# Mutating a minibinder against a DUF559 domain-containing protein

The starting design was an 85-residue minibinder that laid its third and fourth helices against a mostly helical site on a DUF559 domain-containing protein from Planctomycetota. Nothing was tested at the bench: all structures and effects on binding were computed predictions.

Target sequence: MQPRKHRIPPEKTAQARSLRRDAPFPERILWRRLRGGQMGGHRFRRQHVVGPYIADFFCPDASLVIELDGLSHEGCHEYDAVRSRYMEDCGLRVVRFSNDEVVQNVDDVVYRIGLEVGLPP

Starting binder sequence: EDLKELYDKVIEEIEKRNPEYAERFKKVLEFLYKEAEGNEEIKKELINILKYILKFFEKYPDKKLAEDFIEAAIDFADEVKKEKR

Predicted starting complex, target first:
């Protein structure tokens, strides 16, 4: 089986920029805590293109994707599974939080992300 | 869709829930409200902010809004000010 690393085509970069304009407010809350290397020097990017998908947050150093799920959850578990499988096949770990978790207790979300990137408890 | 109705309801609740931050946060929301009349992108973001606030207050009637939420709204207002030059 060949490794499935994909280069980001230019049109996907434009799509990522467009999605950042429409990002829900909980992403703004979490970004405040991830930006500027605040997670022990780990750099995060918003709306990072991974093949046909756009990840909400990406930490290159940890090969980590963070996804925020919307408040109105349709039963699209198949789409989420296909999306996660694709990213995992690219060597990325995917961790998901709900928008409600971010709004209600961003400190807990940040703590759990810190564990994922190797910060001490 | 009714921005004025959402805005008025949120302003009333903020004084009850977050008295320590009420003055600052109301100024931020007032600024965004005025800017939203001239900019559909700002209007959409403000509607989202107000809806999240109301949903939080309805789900947790005895809790105050988190400081991180208020600071994120302030950051959004600062972005709007910088784009205005």
């Amino acid at each position: 089986m060949q490794p499935r690393k994909h280069r980001i085509p230019p049109e996907k970069t434009a799509q990522a920029r467009s999605l950042r304009r429409d990002a829900p407010f909980p992403e703004r809350i979490l970004w405040r805590r991830l930006r500027g290397g605040q997670m022990g020097g780990h750099r995060f990017r918003r709306q990072h293109v991974v093949g046909p998908y756009i990840a909400d947050f990406f930490c290159p150093d940890a090969s980590l994707v963070i996804e925020l799920d919307g408040l109105s959850h349709e039963g699209c578990h198949e789409y989420d599974a296909v999306r996660s499988r694709y990213m995992e096949d690219c060597g990325l770990r995917v961790v998901r939080f709900s928008n409600d978790e971010v709004v209600q207790n961003v400190d807990d979300v940040v703590y759990r992300i810190g564990l994922e990137v190797g910060l001490p408890p | 869709e009714d921005l004025k109705e959402l805005y008025d309801k949120v302003i009333e609740e903020i004084e009850k829930r977050n008295p320590e931050y009420a003055e600052r946060f109301k100024k931020v929301l007032e600024f965004l409200y005025k800017e939203a009349e001239g900019n559909e992108e700002i209007k959409k973001e403000l509607i989202n902010i107000l809806k999240y606030i109301l949903k939080f207050f309805e789900k947790y009637p005895d809790k105050k809004l988190a400081e991180d939420f208020i600071e994120a709204a302030i950051d959004f207002a600062d972005e709007v000010k910088k784009e205005k030059r």

The binder's Ile49, Tyr52, Phe69 and Ala72 gathered around target Phe25, part of a nonpolar patch that included Pro26, Ile29 and Val103. Nearby, binder Glu41, Glu45, Asp68, Asp75 and Glu79 formed salt bridges with target arginines, and binder Tyr60 hydrogen-bonded to target Gln104. Each step mutated the running best, initially this design, and only improvements were carried forward.

## Step 1

The Ala72→Val + Glu79→Leu variant was predicted to bind far less tightly than the running best. On helix 4, Ala72 had touched target Phe25, Arg28 and Ile29, while Glu79 had paired with that arginine. Leucine cannot form a salt bridge, a plausible cost, but the variant had no reliable pose to confirm it.

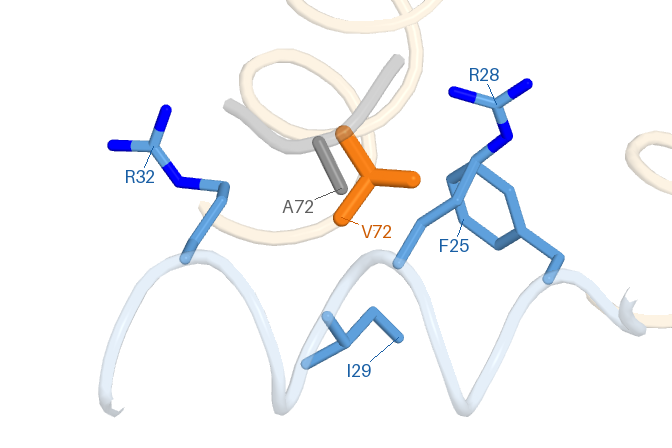
Ala72→Val overlaid on the earlier pose, with the old side chain gray, the new one orange, and target Phe25, Arg28, Ile29 and Arg32 blue. Throughout, dashed lines are the polar contacts of just the one model drawn; a bond that most other predictions lack is treated as absent in the text.

## Step 2

Once Ile49→Val + Asp75→Glu was made, the binder was expected to grip more loosely than the running best. Ile49 on helix 3 had rested on target Phe25, and Asp75 on helix 4 had bridged target Arg32 and Arg35. Both mutations preserved chemistry but altered reach, suggesting that length mattered, though the new contacts were uncertain.

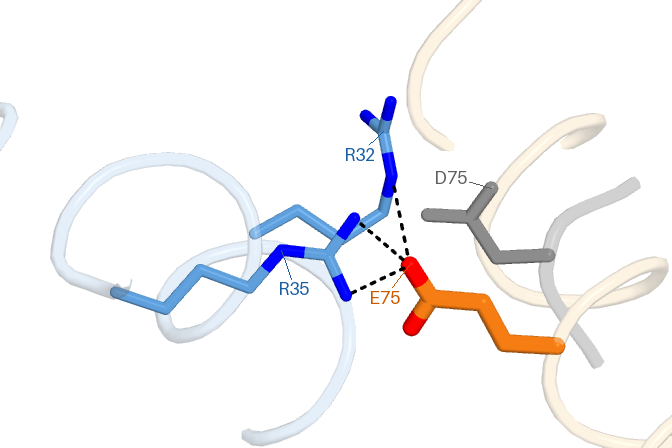
Asp75→Glu beside target Arg32 and Arg35.

## Step 3

The Glu45→Asp + Glu71→Gln variant lost much of its predicted affinity. Glu45 on helix 3 had formed a salt bridge with target Arg28, and Glu71 on helix 4 had lain against target Arg32. One acid became shorter and the other neutral, but without a dependable pose the size of the loss went unexplained.

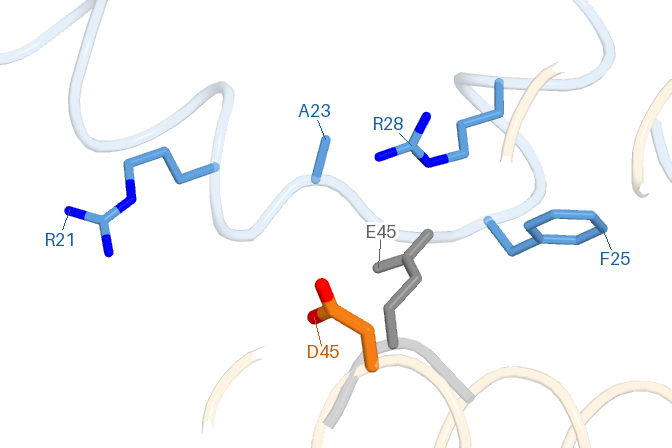
Glu45→Asp overlaid on the earlier pose, near target Arg21, Phe25 and Arg28.

## Step 4

The Phe69→Tyr + Glu79→Pro variant was modelled as binding far more weakly than the running best. Phe69 on helix 4 had covered target Phe25, Ile29 and Val103. Tyrosine added a hydroxyl there, while proline removed the salt bridge to target Arg28 and may have distorted the helix. The variant could not be placed reliably.

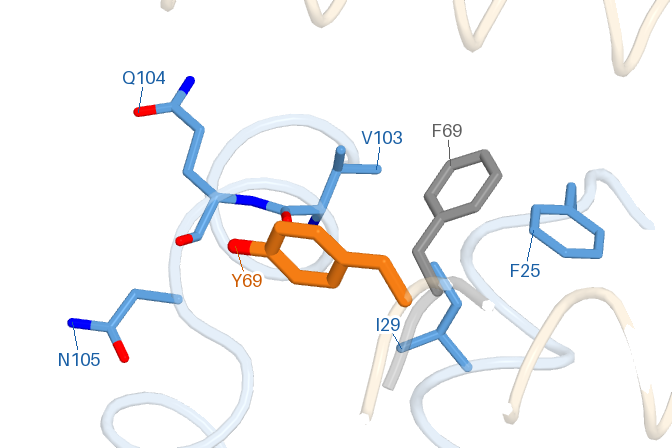
Phe69→Tyr overlaid on the earlier pose, near target Phe25, Ile29 and Val103.

## Step 5

With Tyr52→Gln + Ala73→Asp, the binder's predicted grip was far looser. Tyr52 on helix 3 had spanned target Phe25, Pro26 and Val103, and Ala73 on helix 4 had grazed target Phe25. No clear pose emerged; losing a ring or placing a charge beside the nonpolar patch could each have been responsible.

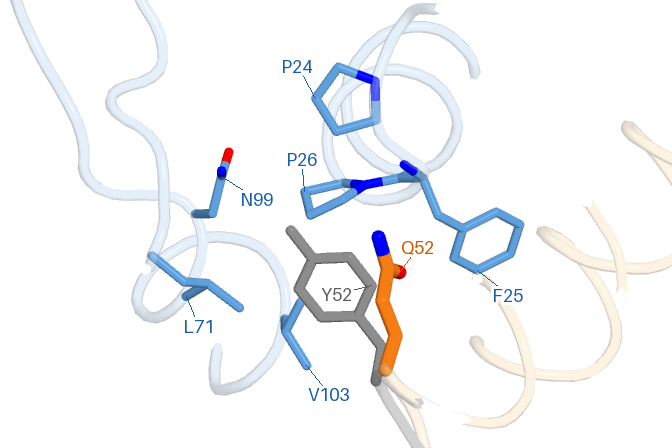
Tyr52→Gln overlaid on the earlier pose, near target Phe25, Pro26 and Val103.

## Step 6

The Tyr60→His + Ala72→Ser variant suffered a large drop in computed affinity. Tyr60, in a binder loop, had both touched and hydrogen-bonded to target Gln104. Histidine may have fallen short of it, and serine made position 72 more polar without adding carbon for packing. The resulting interface was unresolved.

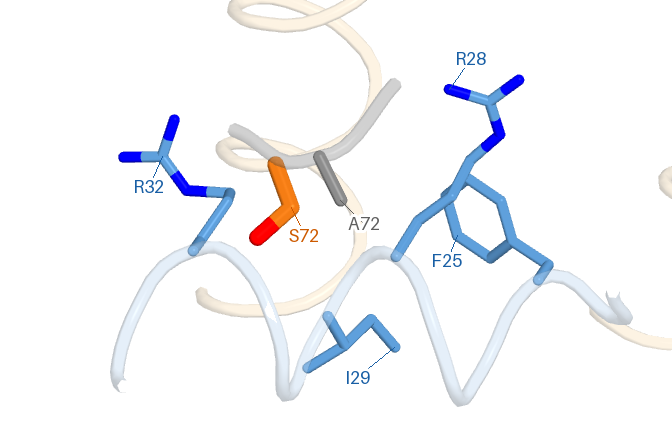
Ala72→Ser overlaid on the earlier pose, near target Phe25, Arg28 and Ile29.

## Step 7

The Lys59→Leu + Phe76→Gly variant was predicted to bind much less tightly than the running best. Lys59 on helix 3 had only brushed target Gln104, whereas Phe76 on helix 4 had leaned on target Arg28. Glycine removes that surface and tends to destabilize helices, making it the likelier cause, although no trustworthy pose was found.

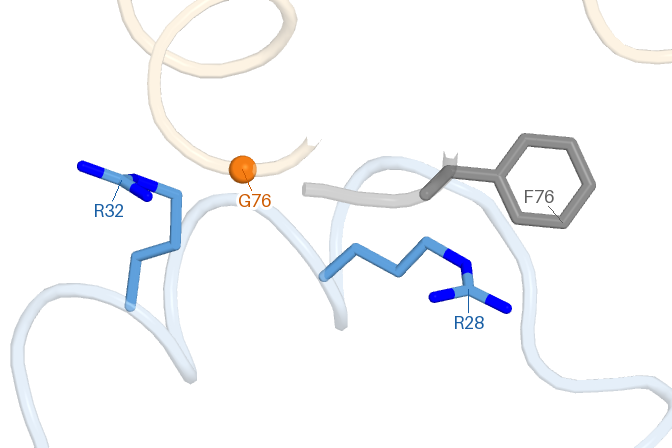
Phe76→Gly overlaid on the earlier pose, near target Arg28 and Arg32.

## Step 8

After Ala72→Leu + Phe76→Tyr, the binder was expected to hold the target far more loosely. Both original residues had contacted target Arg28, and both replacements were larger. Leucine may have overfilled the space beside target Phe25 and Ile29, but the pose was uncertain and the tyrosine's effect could not be separated.

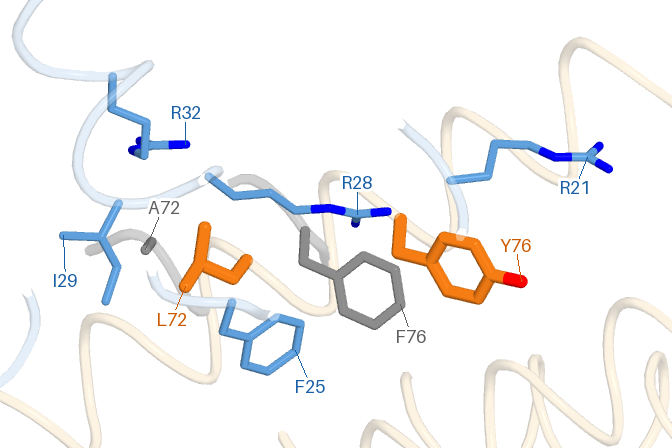
Ala72→Leu + Phe76→Tyr beside target Phe25, Arg28, Ile29 and Arg32.

## Step 9

The Phe69→Trp + Ala72→Thr variant gained predicted affinity and became the running best. Trp69 retained target Phe25 and Val103, gave up Ile29, and hydrogen-bonded to the Val103 backbone, which a phenylalanine ring cannot do. Thr72 kept all of alanine's partners. Elsewhere, binder Ile53 reached target Phe25, binder Phe56 met target Val103, and binder Tyr60 hydrogen-bonded to target Asp100. The gain belonged to the pair, since neither mutation was tried alone.

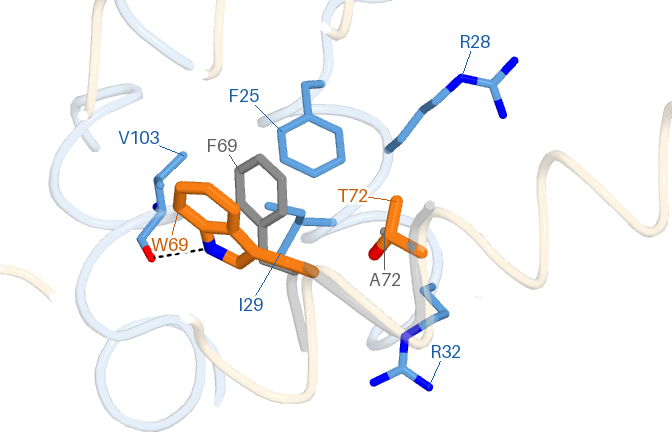
Phe69→Trp + Ala72→Thr beside target Phe25, Arg28, Ile29 and Val103.

## Step 10

The Tyr52→His + Thr72→Ser variant was computed to bind less tightly than the running best. His52 stayed on target Phe25 and Pro26 but lost target Leu71 and Val103. Ser72 kept only target Arg28, losing Phe25 and Ile29. Both smaller side chains covered less of the nonpolar patch, which probably explained the decline.

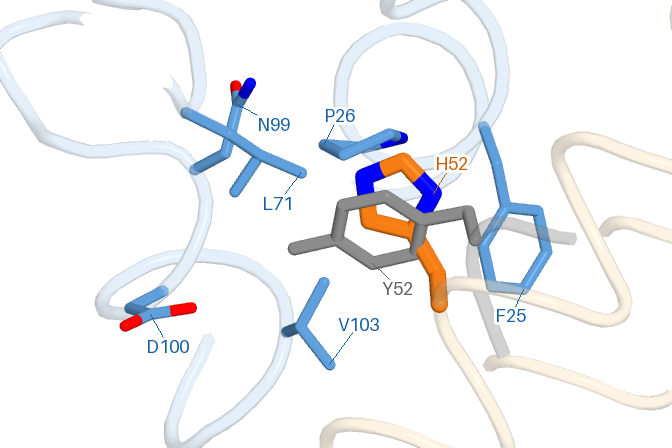
Tyr52→His beside target Phe25, Pro26, Leu71 and Val103.

## Step 11

Once Phe56→Asn + Ala73→Met was made, the predicted grip tightened, and both mutations were carried forward. Asn56 on helix 3 still touched target Val103 and replaced packing against target Gln104 with a hydrogen bond, a natural match between amides. Met73 just reached target Phe25, where alanine had lacked a steady contact.

Binder Asn48 also gained contact with target Pro24 and a hydrogen bond to the Phe25 backbone, while binder Lys55 replaced Lys59 and Tyr60 as the partner of target Asp100. The benefit may have come partly from this wider adjustment.

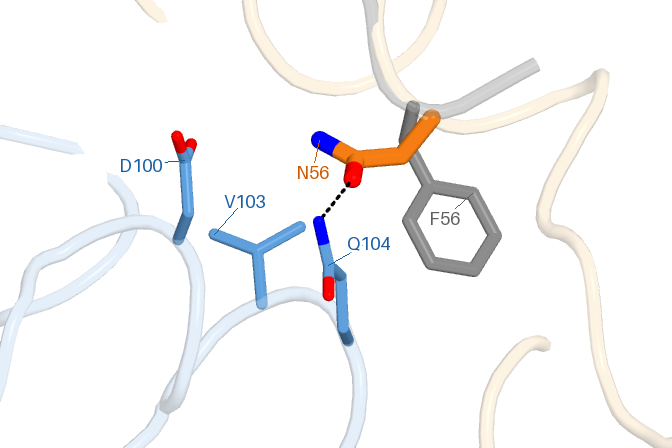
Phe56→Asn beside target Asp100, Val103 and Gln104, with the old binder overlaid on the new pose.

## Step 12

The Glu41→Ser + Glu45→Gln + Ile70→Leu + Glu71→Leu variant gained modelled affinity and became the running best. On helix 3, Ser41 gave up the salt bridge to target Arg21, and Gln45 held target Arg28 by a hydrogen bond in place of a salt bridge. On helix 4, Leu71 lay against target Arg32 as glutamate had, and position 70 still made no steady target contact. Binder Lys59 regained its bridge to target Asp100. These contacts did not clearly explain the gain, but two salt bridges proved dispensable in this combination.

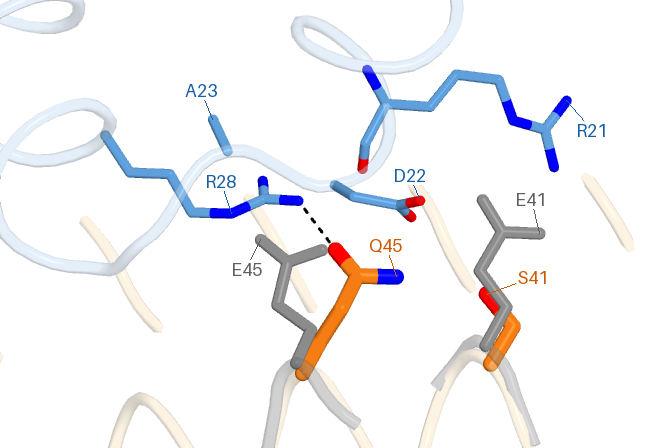
Glu41→Ser + Glu45→Gln beside target Arg21, Asp22 and Arg28.

## Step 13

The Ile49→Phe + Ile53→Thr variant was predicted to bind far less tightly than the running best. Both helix 3 isoleucines had pressed against target Phe25; Phe49 still did, but Thr53 did not. Binder Asn56 also lost its contact with target Val103, and binder Trp69 its hydrogen bond there, suggesting that reshaping one side of the patch disturbed the other.

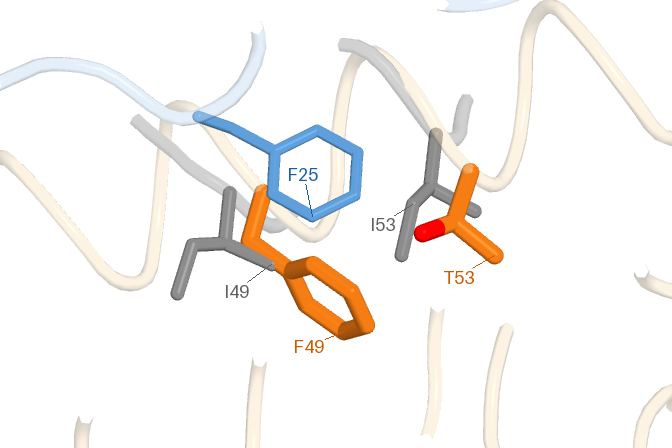
Ile49→Phe + Ile53→Thr beside target Phe25.

## Step 14

With Tyr52→Phe + Glu83→Asp, the binder was expected to grip more loosely. Phe52 kept target Phe25, Pro26 and Val103 but, lacking the hydroxyl, lost the hydrogen bond to target Asn99. Binder Asn48 also let go of target Pro24 and Phe25. Glu83 on helix 4 had only skimmed target Arg21, so the hydroxyl seemed the more important loss.

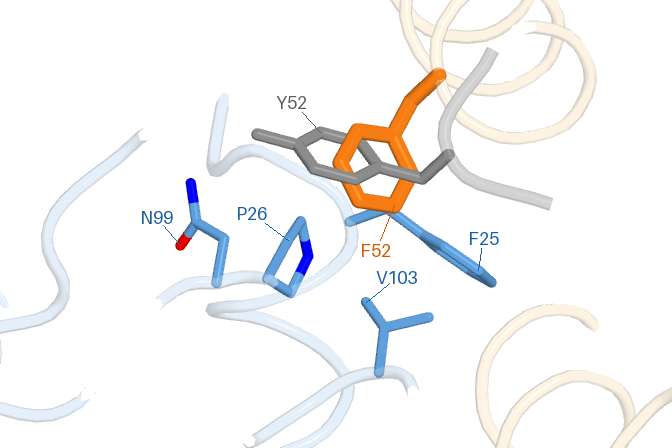
Tyr52→Phe beside target Phe25, Pro26, Asn99 and Val103.

## Step 15

The Ser41→Gln + Ile53→Met variant lost predicted affinity. Gln41 made only glancing contact with target Arg21 and Asp22, and Met53 rested on target Phe25 as isoleucine had. The contacts changed too little to account for the result.

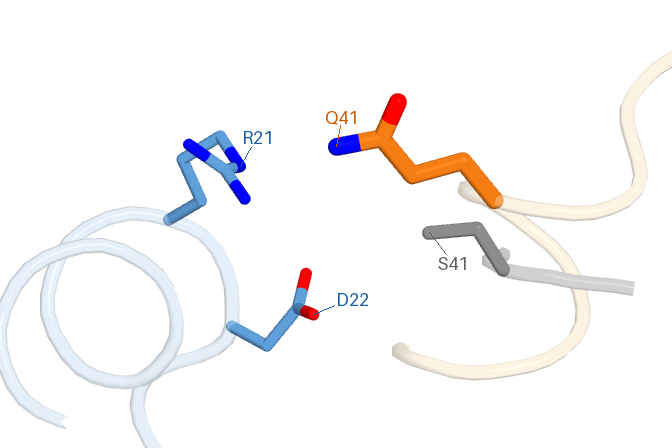
Ser41→Gln beside target Arg21 and Asp22.

## Step 16

The Asp75→Gln + Glu83→Asp variant was modelled as binding far more weakly than the running best. Asp75 had lain against target Arg32 and paired with target Arg35, while Glu83 was peripheral. Removing the charge at position 75 was a plausible cause, though the variant's placement was unreliable.

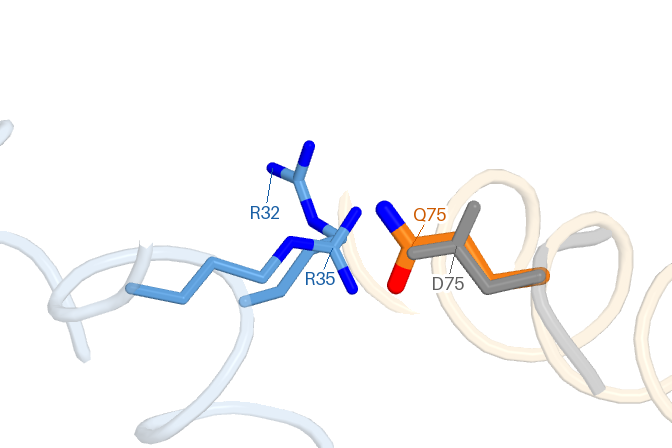
Asp75→Gln overlaid on the earlier pose, near target Arg32 and Arg35.

## Step 17

After Ser41→Gly + Lys63→Ser + Trp69→Ser + Glu83→Asp, the computed grip was far looser. Positions 41 and 83 had made only marginal contacts, and Lys63, in a binder loop, had touched target Gln104. No convincing pose remained. Stripping the Trp69 ring from target Phe25 and Val103 probably mattered, but its effect was not isolated.

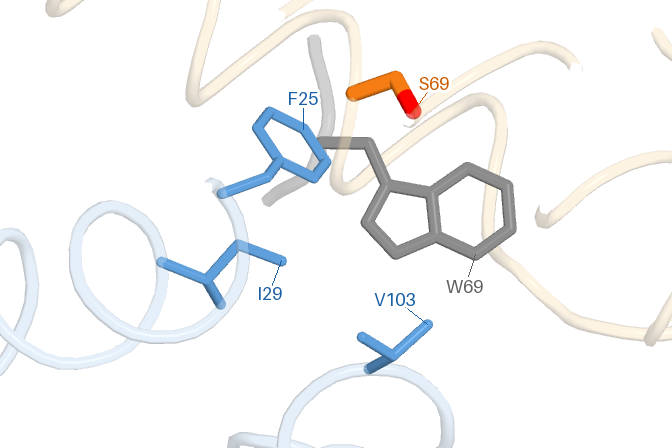
Trp69→Ser beside target Phe25, Ile29 and Val103.

## Step 18

The Lys59→Leu + Leu65→Ile variant kept about the same predicted affinity and was not carried forward. Leu59 exchanged a salt bridge with target Asp100 for packing against target Gln104, which binder Tyr60 ceased to pack against. Ile65, in the binder's loop, lightly touched target Val103 and Gln104. The gains and losses may have cancelled.

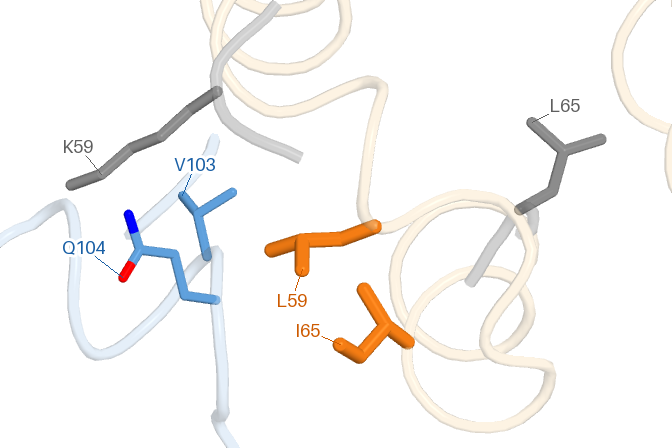
Lys59→Leu + Leu65→Ile beside target Val103 and Gln104, with the old binder overlaid on the new pose.

## The final design

The best design was that of step 12, which also carried the mutations of steps 9 and 11. It was predicted to bind far better than the starting design, and its interface was modelled with confidence.

Final binder sequence: EDLKELYDKVIEEIEKRNPEYAERFKKVLEFLYKEAEGNESIKKQLINILKYILKNFEKYPDKKLAEDWLLTMIDFADEVKKEKR

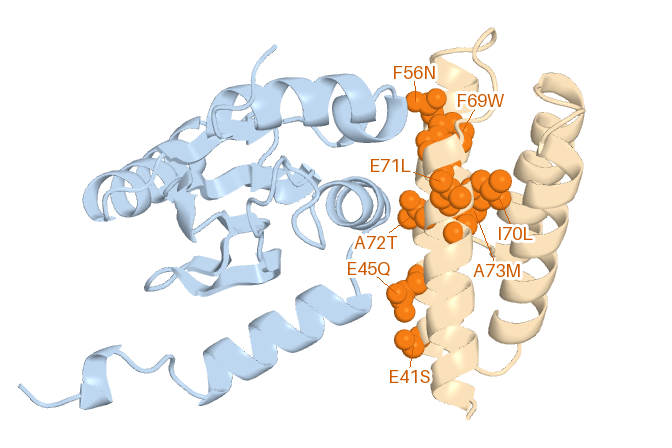
The final complex, with the target pale blue, the binder pale orange, and side chains that differ from the start as orange spheres.

## What this target wants from a binder

The predictions favored close nonpolar coverage of target Phe25, supplied by binder Ile49, Tyr52, Ile53, Trp69, Thr72 and Met73. Around target Val103, they favored side chains that both packed and hydrogen-bonded: binder Tyr52 bonded to target Asn99, binder Asn56 to target Gln104, and binder Trp69 to the target's Val103 backbone.

Facing the target's Arg28, Arg32, Arg33 and Arg35, the favored binder kept acids at 68, 75 and 79, with Leu71 and Phe76 providing packing. Charge appeared optional at binder positions 41, 45 and 59.

Because mutations always came in groups, the cautions are inferences. On the binder, the predictions argued against shrinking the aromatic residues at 52, 69 and 76, replacing the isoleucines at 49 and 53, altering the acids at 75 and 79, and putting proline or glycine into helix 4. Beside target Phe25, they favored threonine at binder position 72 and methionine at 73, and disfavored variants with serine, valine or leucine at the former or aspartate at the latter.